Scientist: What is the target, and where does the binder sit?

Colleague: It is a non-specific lipid-transfer protein from Phaffomycetaceae, possibly just one domain of it. The binder, a nanobody, is modelled against a mostly helical patch with an adjoining loop and strand.

Scientist: Here is the target sequence: MSFKSEPIFKEIATQLTTNTKLTKNLIDKTKSVIVFNLKNKSGSKAWKLDLKNDGKLSEANESDLNNSDLVITMKDLDFKKLVEGKSNSQKLFLGGKLKIKGDVIKAANIETILKSLRPQKAKL

And the starting nanobody: EVQLVESGGGLVQPGRSLTLSCAASGFTVSKAGMGWYRQAPGKQRELVAAISGEQTIYADSVKGRFTISRDNAKNSIYLQMNSLRPEDTALYYCAAALRTNPLMYWGQGTQVTVSS

In silico complex, binder last:
Amino acid sequence: MSFKSEPIFKEIATQLTTNTKLTKNLIDKTKSVIVFNLKNKSGSKAWKLDLKNDGKLSEANESDLNNSDLVITMKDLDFKKLVEGKSNSQKLFLGGKLKIKGDVIKAANIETILKSLRPQKAKL
Amino acid sequence: EVQLVESGGGLVQPGRSLTLSCAASGFTVSKAGMGWYRQAPGKQRELVAAISGEQTIYADSVKGRFTISRDNAKNSIYLQMNSLRPEDTALYYCAAALRTNPLMYWGQGTQVTVSS
């Protein structure tokens, strides 16, 4: 079963490489390595967003899950809703649908960070 | 019936401390997401602190000064507020999110006023 978040992360990767001013600004403001550990019925897939050093998105490995500044664990479909503005991180956290390991203060702005990395416009 | 009853608000001088309490009934606080929100006049209600499972989160403006805690035996949560500032003045609300119900439940609020 595929992850609904995969196209979203591909868009993010493209934006990070093509909009270098945005990428530098996000690094300066965030200064964190963030791992999104997403789950569906088939298993999990994790993505590393490095907004501390190189401004790149990659698949996360086991070391990244243990050595990043922030790990966010949630269902793949809930991540899609968060990025689409159909949910927010406070609601997901209180409902037990978003788990945080690491710097919890930076998790409060995750949907803002993700929205800035998606090209506008979409009627998604 | 779900009820949340806040207490402990009042008028205090800057730099002092207060403890807010929220007694819950109709559900078990350890099985819910619980939080403190505040609303100052003319502003939107904002999250101050929350606890869900073993995790806590805090607004940047209160980190290091405020502490949320949960007492399962009394089915209550608390907000310890240290080093209070005039900008902490607000109506403080207890909130609950039950895992089986999409609704947020709210108390009536307790007023905290920080003024010299």
């Amino acid at each position: 079963m595929s992850f609904k978040s995969e196209p979203i992360f591909k868009e993010i990767a493209t934006q990070l490489t093509t909009n270098t001013k945005l990428t530098k600004n996000l690094i300066d403001k965030t200064k964190s390595v963030i791992v999104f550990n997403l789950k569906n019925k088939s298993g999990s897939k994790a993505w590393k967003l490095d907004l501390k050093n190189d401004g790149k998105l990659s698949e996360a490995n086991e070391s990244d899950l243990n050595n990043s500044d922030l790990v966010i664990t949630m269902k793949d479909l809930d991540f899609k809703k968060l990025v689409e503005g159909k949910s927010n991180s406070q609601k997901l956290f209180l409902g037990g649908k978003l788990k945080i390991k690491g710097d919890v203060i930076k998790a409060a702005n995750i949907e803002t960070i993700l929205k800035s990395l998606r090209p506008q416009k979409a009627k998604l | 019936e779900v009820q949340l009853v806040e207490s402990g608000g009042g008028l205090v001088q800057p730099g002092r401390s207060l403890t807010l309490s929220c007694a819950a009934s109709g559900f078990t606080v350890s099985k819910a997401g619980m939080g403190w929100y505040r609303q100052a006049p003319g502003k939107q209600r904002e999250l101050v602190a929350a606890i869900s499972g073993e995790q806590t989160i805090y607004a940047d403006s209160v980190k290091g000064r405020f502490t949320i805690s949960r007492d399962n035996a009394k089915n209550s949560i608390y907000l310890q507020m240290n080093s209070l500032r005039p900008e902490d003045t607000a109506l403080y609300y207890c909130a609950a999110a039950l895992r089986t119900n999409p609704l947020m439940y709210w108390g009536q609020g307790t007023q905290v006023t920080v003024s010299s």

How should I read the comparisons?

Colleague: All structures and binding changes are computed, not measured. Each variant carries replacements in the binder and is compared with the baseline, the best design so far. Numbering is sequential, not an antibody scheme.

Scientist: What about G to R at position 33 and I to L at position 51?

Colleague: G33, in CDR1, forms a backbone-to-backbone hydrogen bond with target L94, while I51, in CDR2, grazes target F93. The variant ranks lower and has no reliable pose. Arginine may crowd the close backbone approach that glycine allows.

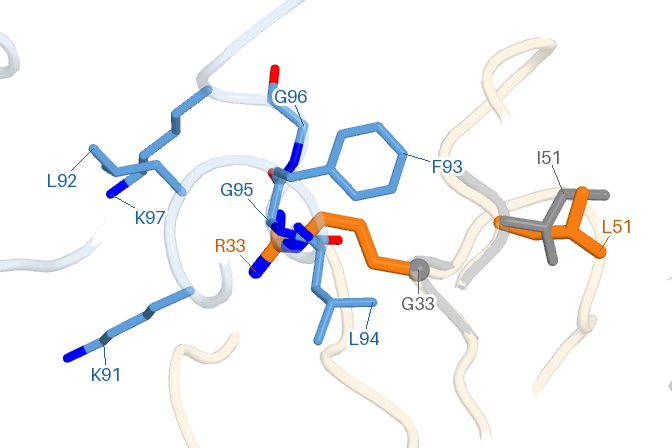
G to R at position 33 and I to L at position 51, overlaid on the baseline pose near target F93 and L94, with old side chains gray, new ones orange and target residues blue. Here and below, any dashes link polar atoms that lie close in one sampled model; the description keeps to bonds found in a majority of the models.

Scientist: And S to R at position 52 with T to I at position 56?

Colleague: In CDR2, S52 rests against target F93 and hydrogen-bonds to its backbone; T56 skims target F93 and V104. The pair is predicted to be harmless but no better, so the baseline stays. R52 spreads over target F93 through G96 and bonds to the L94 backbone, while I56 remains marginal. Wider contact need not mean a higher rank.

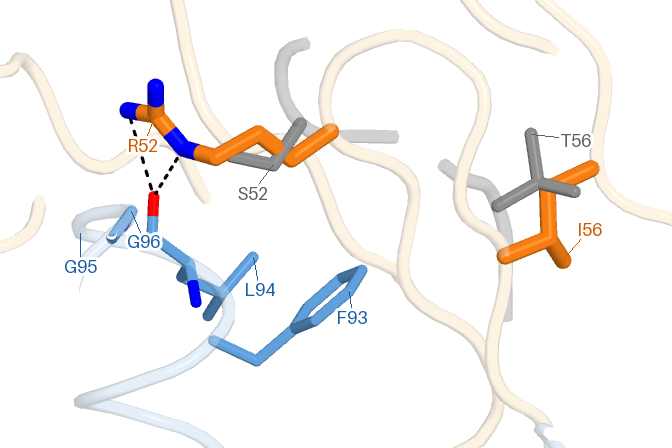
S to R at position 52 and T to I at position 56, with target F93 through G96.

Scientist: G to F at position 33, with R to Y at position 99?

Colleague: G33 has its backbone bond to target L94, and R99, in CDR3, brushes target G95 and G96. This is predicted to impair binding. The placement is uncertain, but a ring at position 33 may not fit.

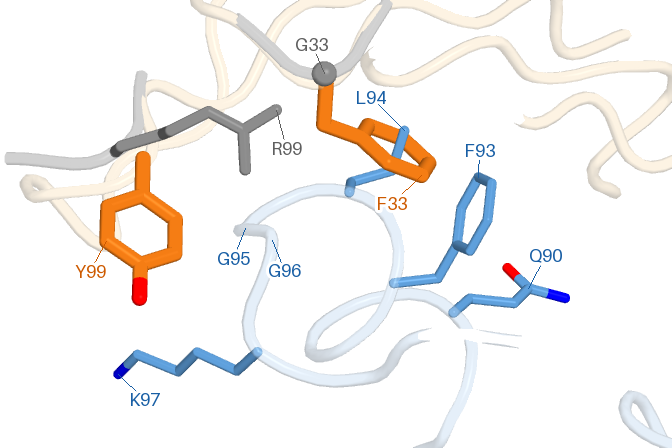
G to F at position 33 and R to Y at position 99, overlaid on the baseline pose near target L94 through G96.

Scientist: I to L at position 51, with R to W at position 99?

Colleague: Both old residues are peripheral, I51 by target F93 and R99 by target G95 and G96. The variant ranks lower, with no dependable pose, and those faint contacts don't explain why.

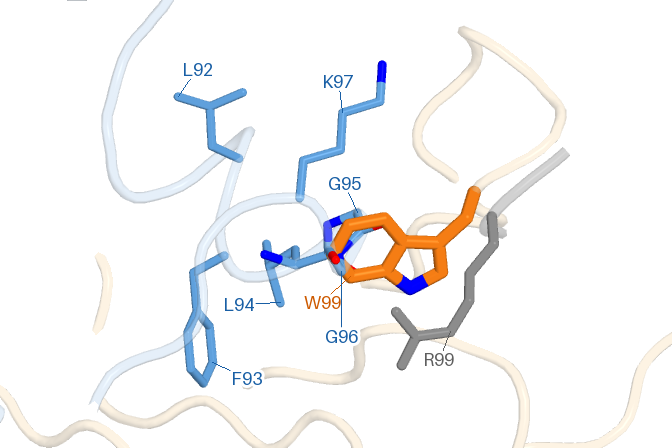
R to W at position 99, overlaid on the baseline pose near target G95 and G96.

Scientist: How about G to Y at position 33 and Q to R at position 55?

Colleague: G33 bonds to target L94. Q55, in CDR2, lies against target F93, K99 and I100 and hydrogen-bonds to the I100 backbone. The replacements are predicted to be harmful. No clear pose emerges; either hydrogen bond could be disturbed, and arginine might repel target K99.

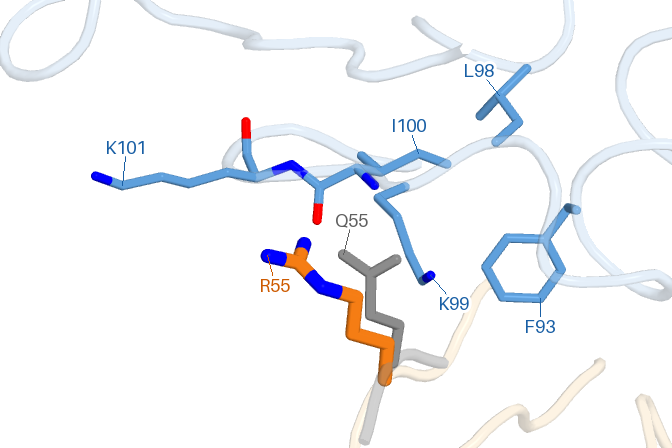
Q to R at position 55, overlaid on the baseline pose near target F93, K99 and I100.

Scientist: T to L at position 56, with I to L at position 57?

Colleague: T56 skims target F93 and V104, and I57 sits firmly against both. This variant ranks higher and becomes the baseline. L56 stays peripheral, L57 meets target F93, A107 and A108, and binder D60 gains contact with target I105. Leucine branches farther from the backbone than isoleucine, which may suit this hydrophobic surface, though neither replacement is isolated.

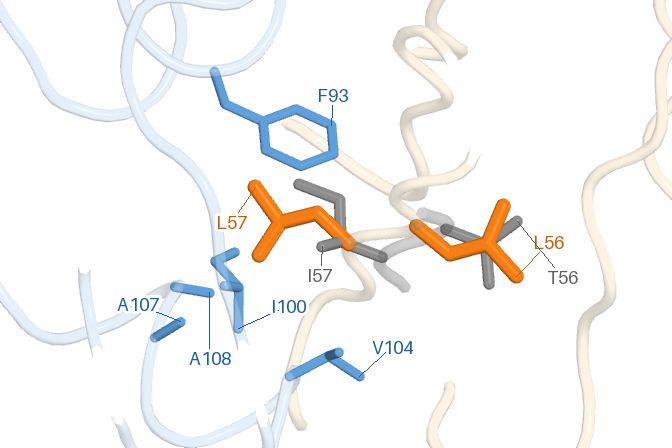
T to L at position 56 and I to L at position 57, with target F93, V104, A107 and A108.

Scientist: L to F at position 56, with L to I at position 57?

Colleague: L56 grazes target F93, I100 and V104, while L57 covers target F93, A107 and A108. The pair is predicted to diminish binding and cannot be placed reliably. Isoleucine may give up the alanine contacts, or phenylalanine may be too bulky.

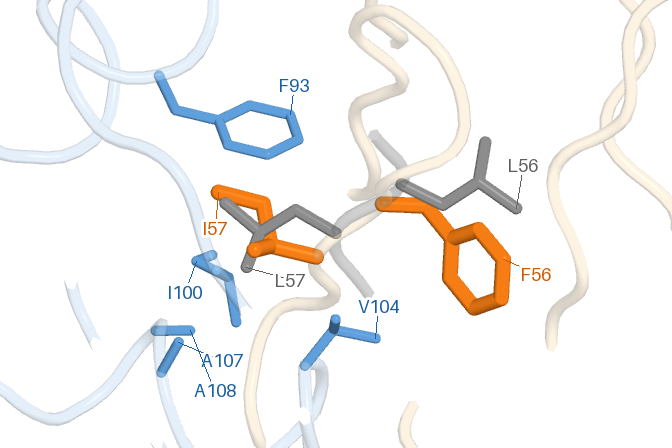
L to F at position 56 and L to I at position 57, with target F93, V104, A107 and A108.

Scientist: What of S to V at position 52 and Q to F at position 55?

Colleague: S52 and Q55 both touch target F93 and hydrogen-bond to the target backbone, at F93 and I100 respectively. The variant ranks lower. Its pose is unresolved, but neither new side chain can hydrogen-bond, a plausible cost.

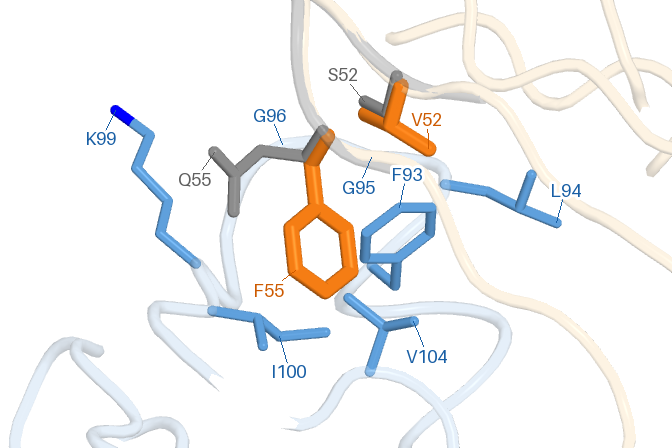
S to V at position 52 and Q to F at position 55, overlaid on the baseline pose near target F93 and I100.

Scientist: Y to W at position 58, with P to D at position 102?

Colleague: Y58, in CDR2, only just reaches target V104, I105 and A108; P102, in CDR3, brushes target K91. These are predicted to boost binding, and both enter the baseline. W58 settles against target V104 and I105, and D102 forms a salt bridge with target K97. Hydrophobic burial, charge pairing or both could be responsible.

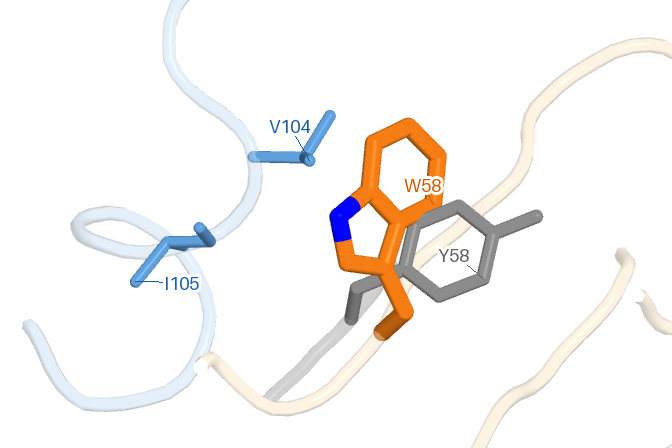
Y to W at position 58, with target V104 and I105.

Scientist: Q to F at position 55, with R to S at position 99?

Colleague: Q55 contacts target F93, K99 and I100, and R99 now leans on target G95. The variant ranks far lower, without a trustworthy pose. Phenylalanine cannot keep the hydrogen bond to target I100, and serine may fall short of G95.

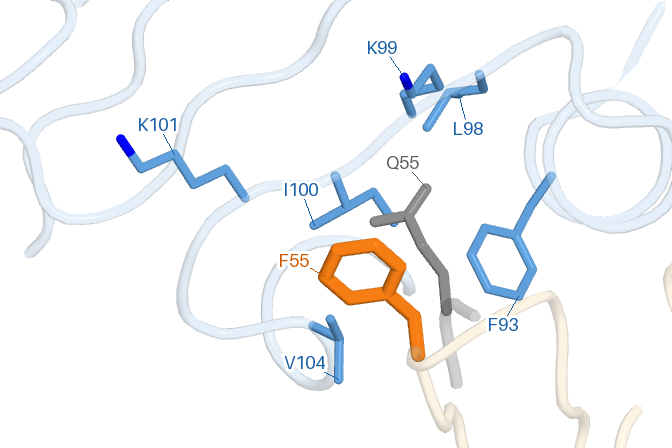
Q to F at position 55, with target F93, K99 and I100.

Scientist: And Q to S at position 55 with W to Y at position 58?

Colleague: Q55 has those same contacts, and W58 covers target V104 and I105. This is predicted to impair binding. S55 keeps target F93 and the I100 hydrogen bond but loses the other packing, and Y58 merely grazes target V104. Binder L57 and D60 also lose their respective contacts with target V104 and I105, suggesting a looser interface.

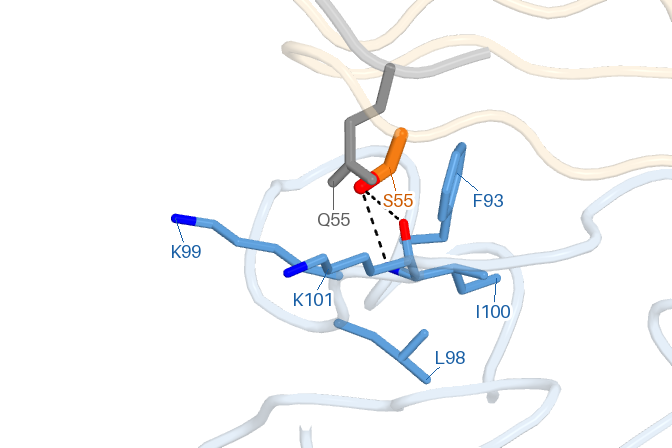
Q to S at position 55, with target F93, K99 and I100.

Scientist: W to K at position 58, with A to Y at position 97?

Colleague: W58 lies on target V104 and I105, and A97, in CDR3, touches target L94. The pair is predicted to be helpful and joins the baseline. K58 keeps only target V104, while Y97 spans target K91, L94 and G95. Binder Y37 loses its contact with target L94, as does binder L57 with target V104. The new ring's coverage may outweigh those losses, but its share is not isolated.

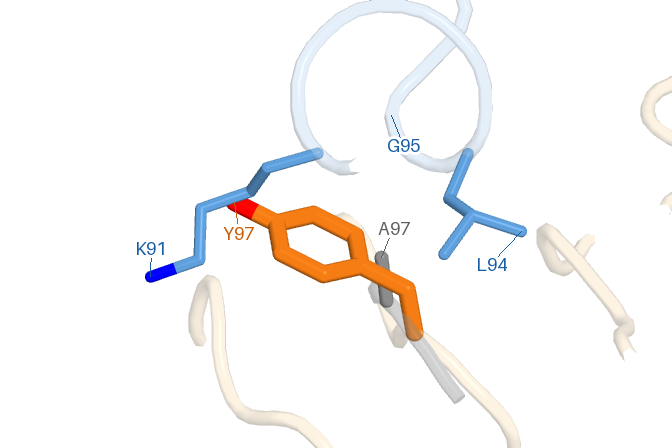
A to Y at position 97, with target K91, L94 and G95.

Scientist: G to P at position 33, with G to E at position 35?

Colleague: G33 bonds to target L94, which G35 lightly touches. The variant ranks far lower and has no convincing placement. Proline lacks a backbone amide hydrogen to donate, and glutamate may put a charge beside that leucine.

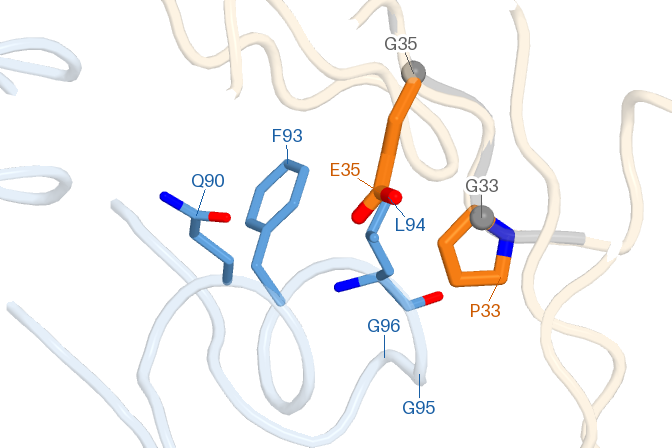
G to P at position 33 and G to E at position 35, overlaid on the baseline pose near target L94.

Scientist: How about L to V at position 56 and L to F at position 57?

Colleague: L56 skims target F93, I100 and V104; L57 meets target F93, A107 and A108. These are predicted to diminish binding. V56 remains marginal, F57 trades target A107 for V104, and binder K58 loses target V104. The rigid ring may displace its neighbor.

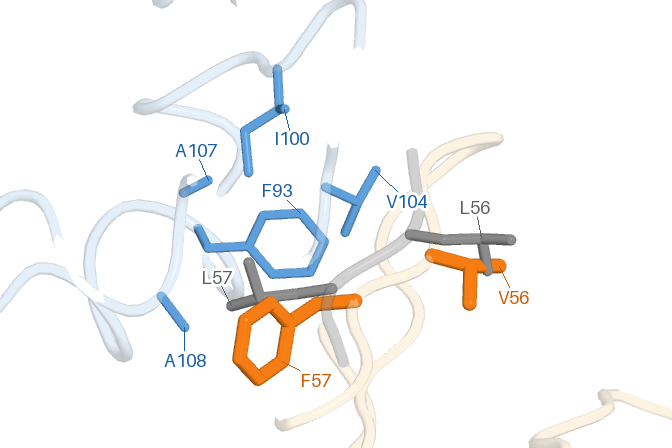
L to V at position 56 and L to F at position 57, with target F93, V104, A107 and A108.

Scientist: L to M at position 57, with Y to W at position 97?

Colleague: L57 touches target F93 and the alanines, and Y97 spans target K91, L94 and G95. The variant ranks about level, leaving the baseline unchanged. M57 adds target S89, Q90 and I100, and W97 keeps tyrosine's partners. Binder K58 gains a backbone bond with target V104, while binder S52 loses its bond to target L94. Flexible methionine and another aromatic appear to be adequate substitutes.

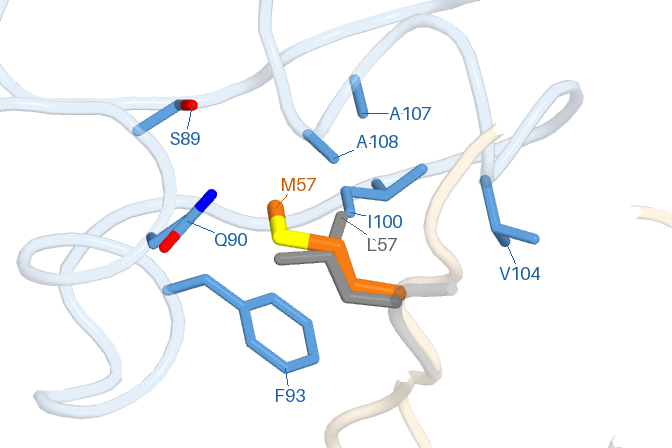
L to M at position 57, with target S89, Q90, F93, I100, A107 and A108.

Scientist: A to P at position 32, with L to V at position 57?

Colleague: A32, in CDR1, brushes target L94, and L57 reaches target F93, A107 and A108. This is predicted to impair binding greatly. P32 makes no stable contact, V57 retains only target F93, and binder K58 loses target V104. Valine is probably too short, and proline might distort the loop.

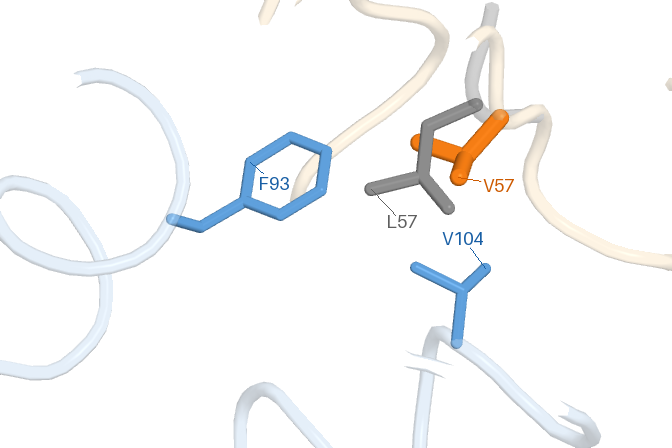
L to V at position 57, with the baseline binder overlaid on the new pose near target F93 and V104.

Scientist: G to V at position 33, with M to V at position 34?

Colleague: G33 bonds to the backbone of target L94, and M34 grazes that residue. The variant ranks far lower, with its pose uncertain. As with the other replacements at position 33, there may be no room for a side chain.

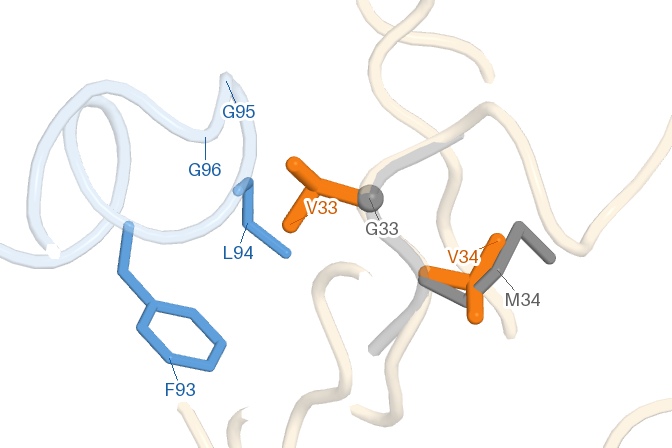
G to V at position 33 and M to V at position 34, overlaid on the baseline pose near target F93 and L94.

Scientist: Which design is best overall?

Colleague: The one carrying L56, L57, K58, Y97 and D102. It ranks far higher than the start, with moderate confidence in its predicted interface. Its sequence is: EVQLVESGGGLVQPGRSLTLSCAASGFTVSKAGMGWYRQAPGKQRELVAAISGEQLLKADSVKGRFTISRDNAKNSIYLQMNSLRPEDTALYYCAAYLRTNDLMYWGQGTQVTVSS

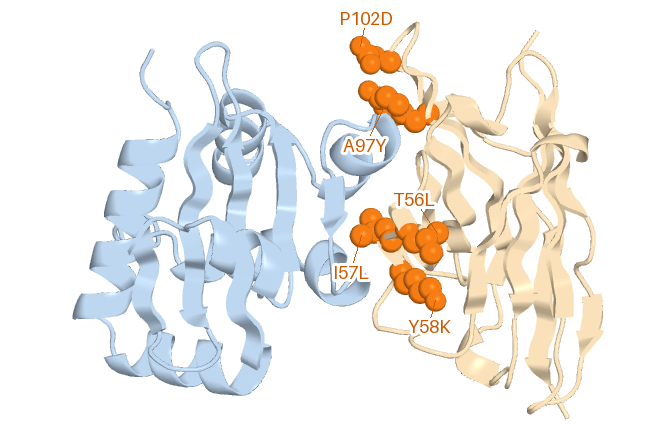
The final complex, with the target pale blue, the binder pale orange and side chains that differ from the start as orange spheres.

Scientist: So what does this target want from a binder?

Colleague: The predictions favor covering target F93 and L94 while hydrogen-bonding to the nearby backbone. In the binder, that means glycine at 33, a hydrogen-bond donor at 52, glutamine at 55, leucine or methionine at 57, and a large aromatic at 97. Around that core, binder K58 meets target V104, binder D60 and K63 meet target I105, and binder R99 bonds to target G95.

They disfavor variants with a side chain at 33, phenylalanine at 55, a beta-branched or aromatic residue at 57, or no arginine at 99. Because the replacements come in pairs, each single-position preference remains an inference.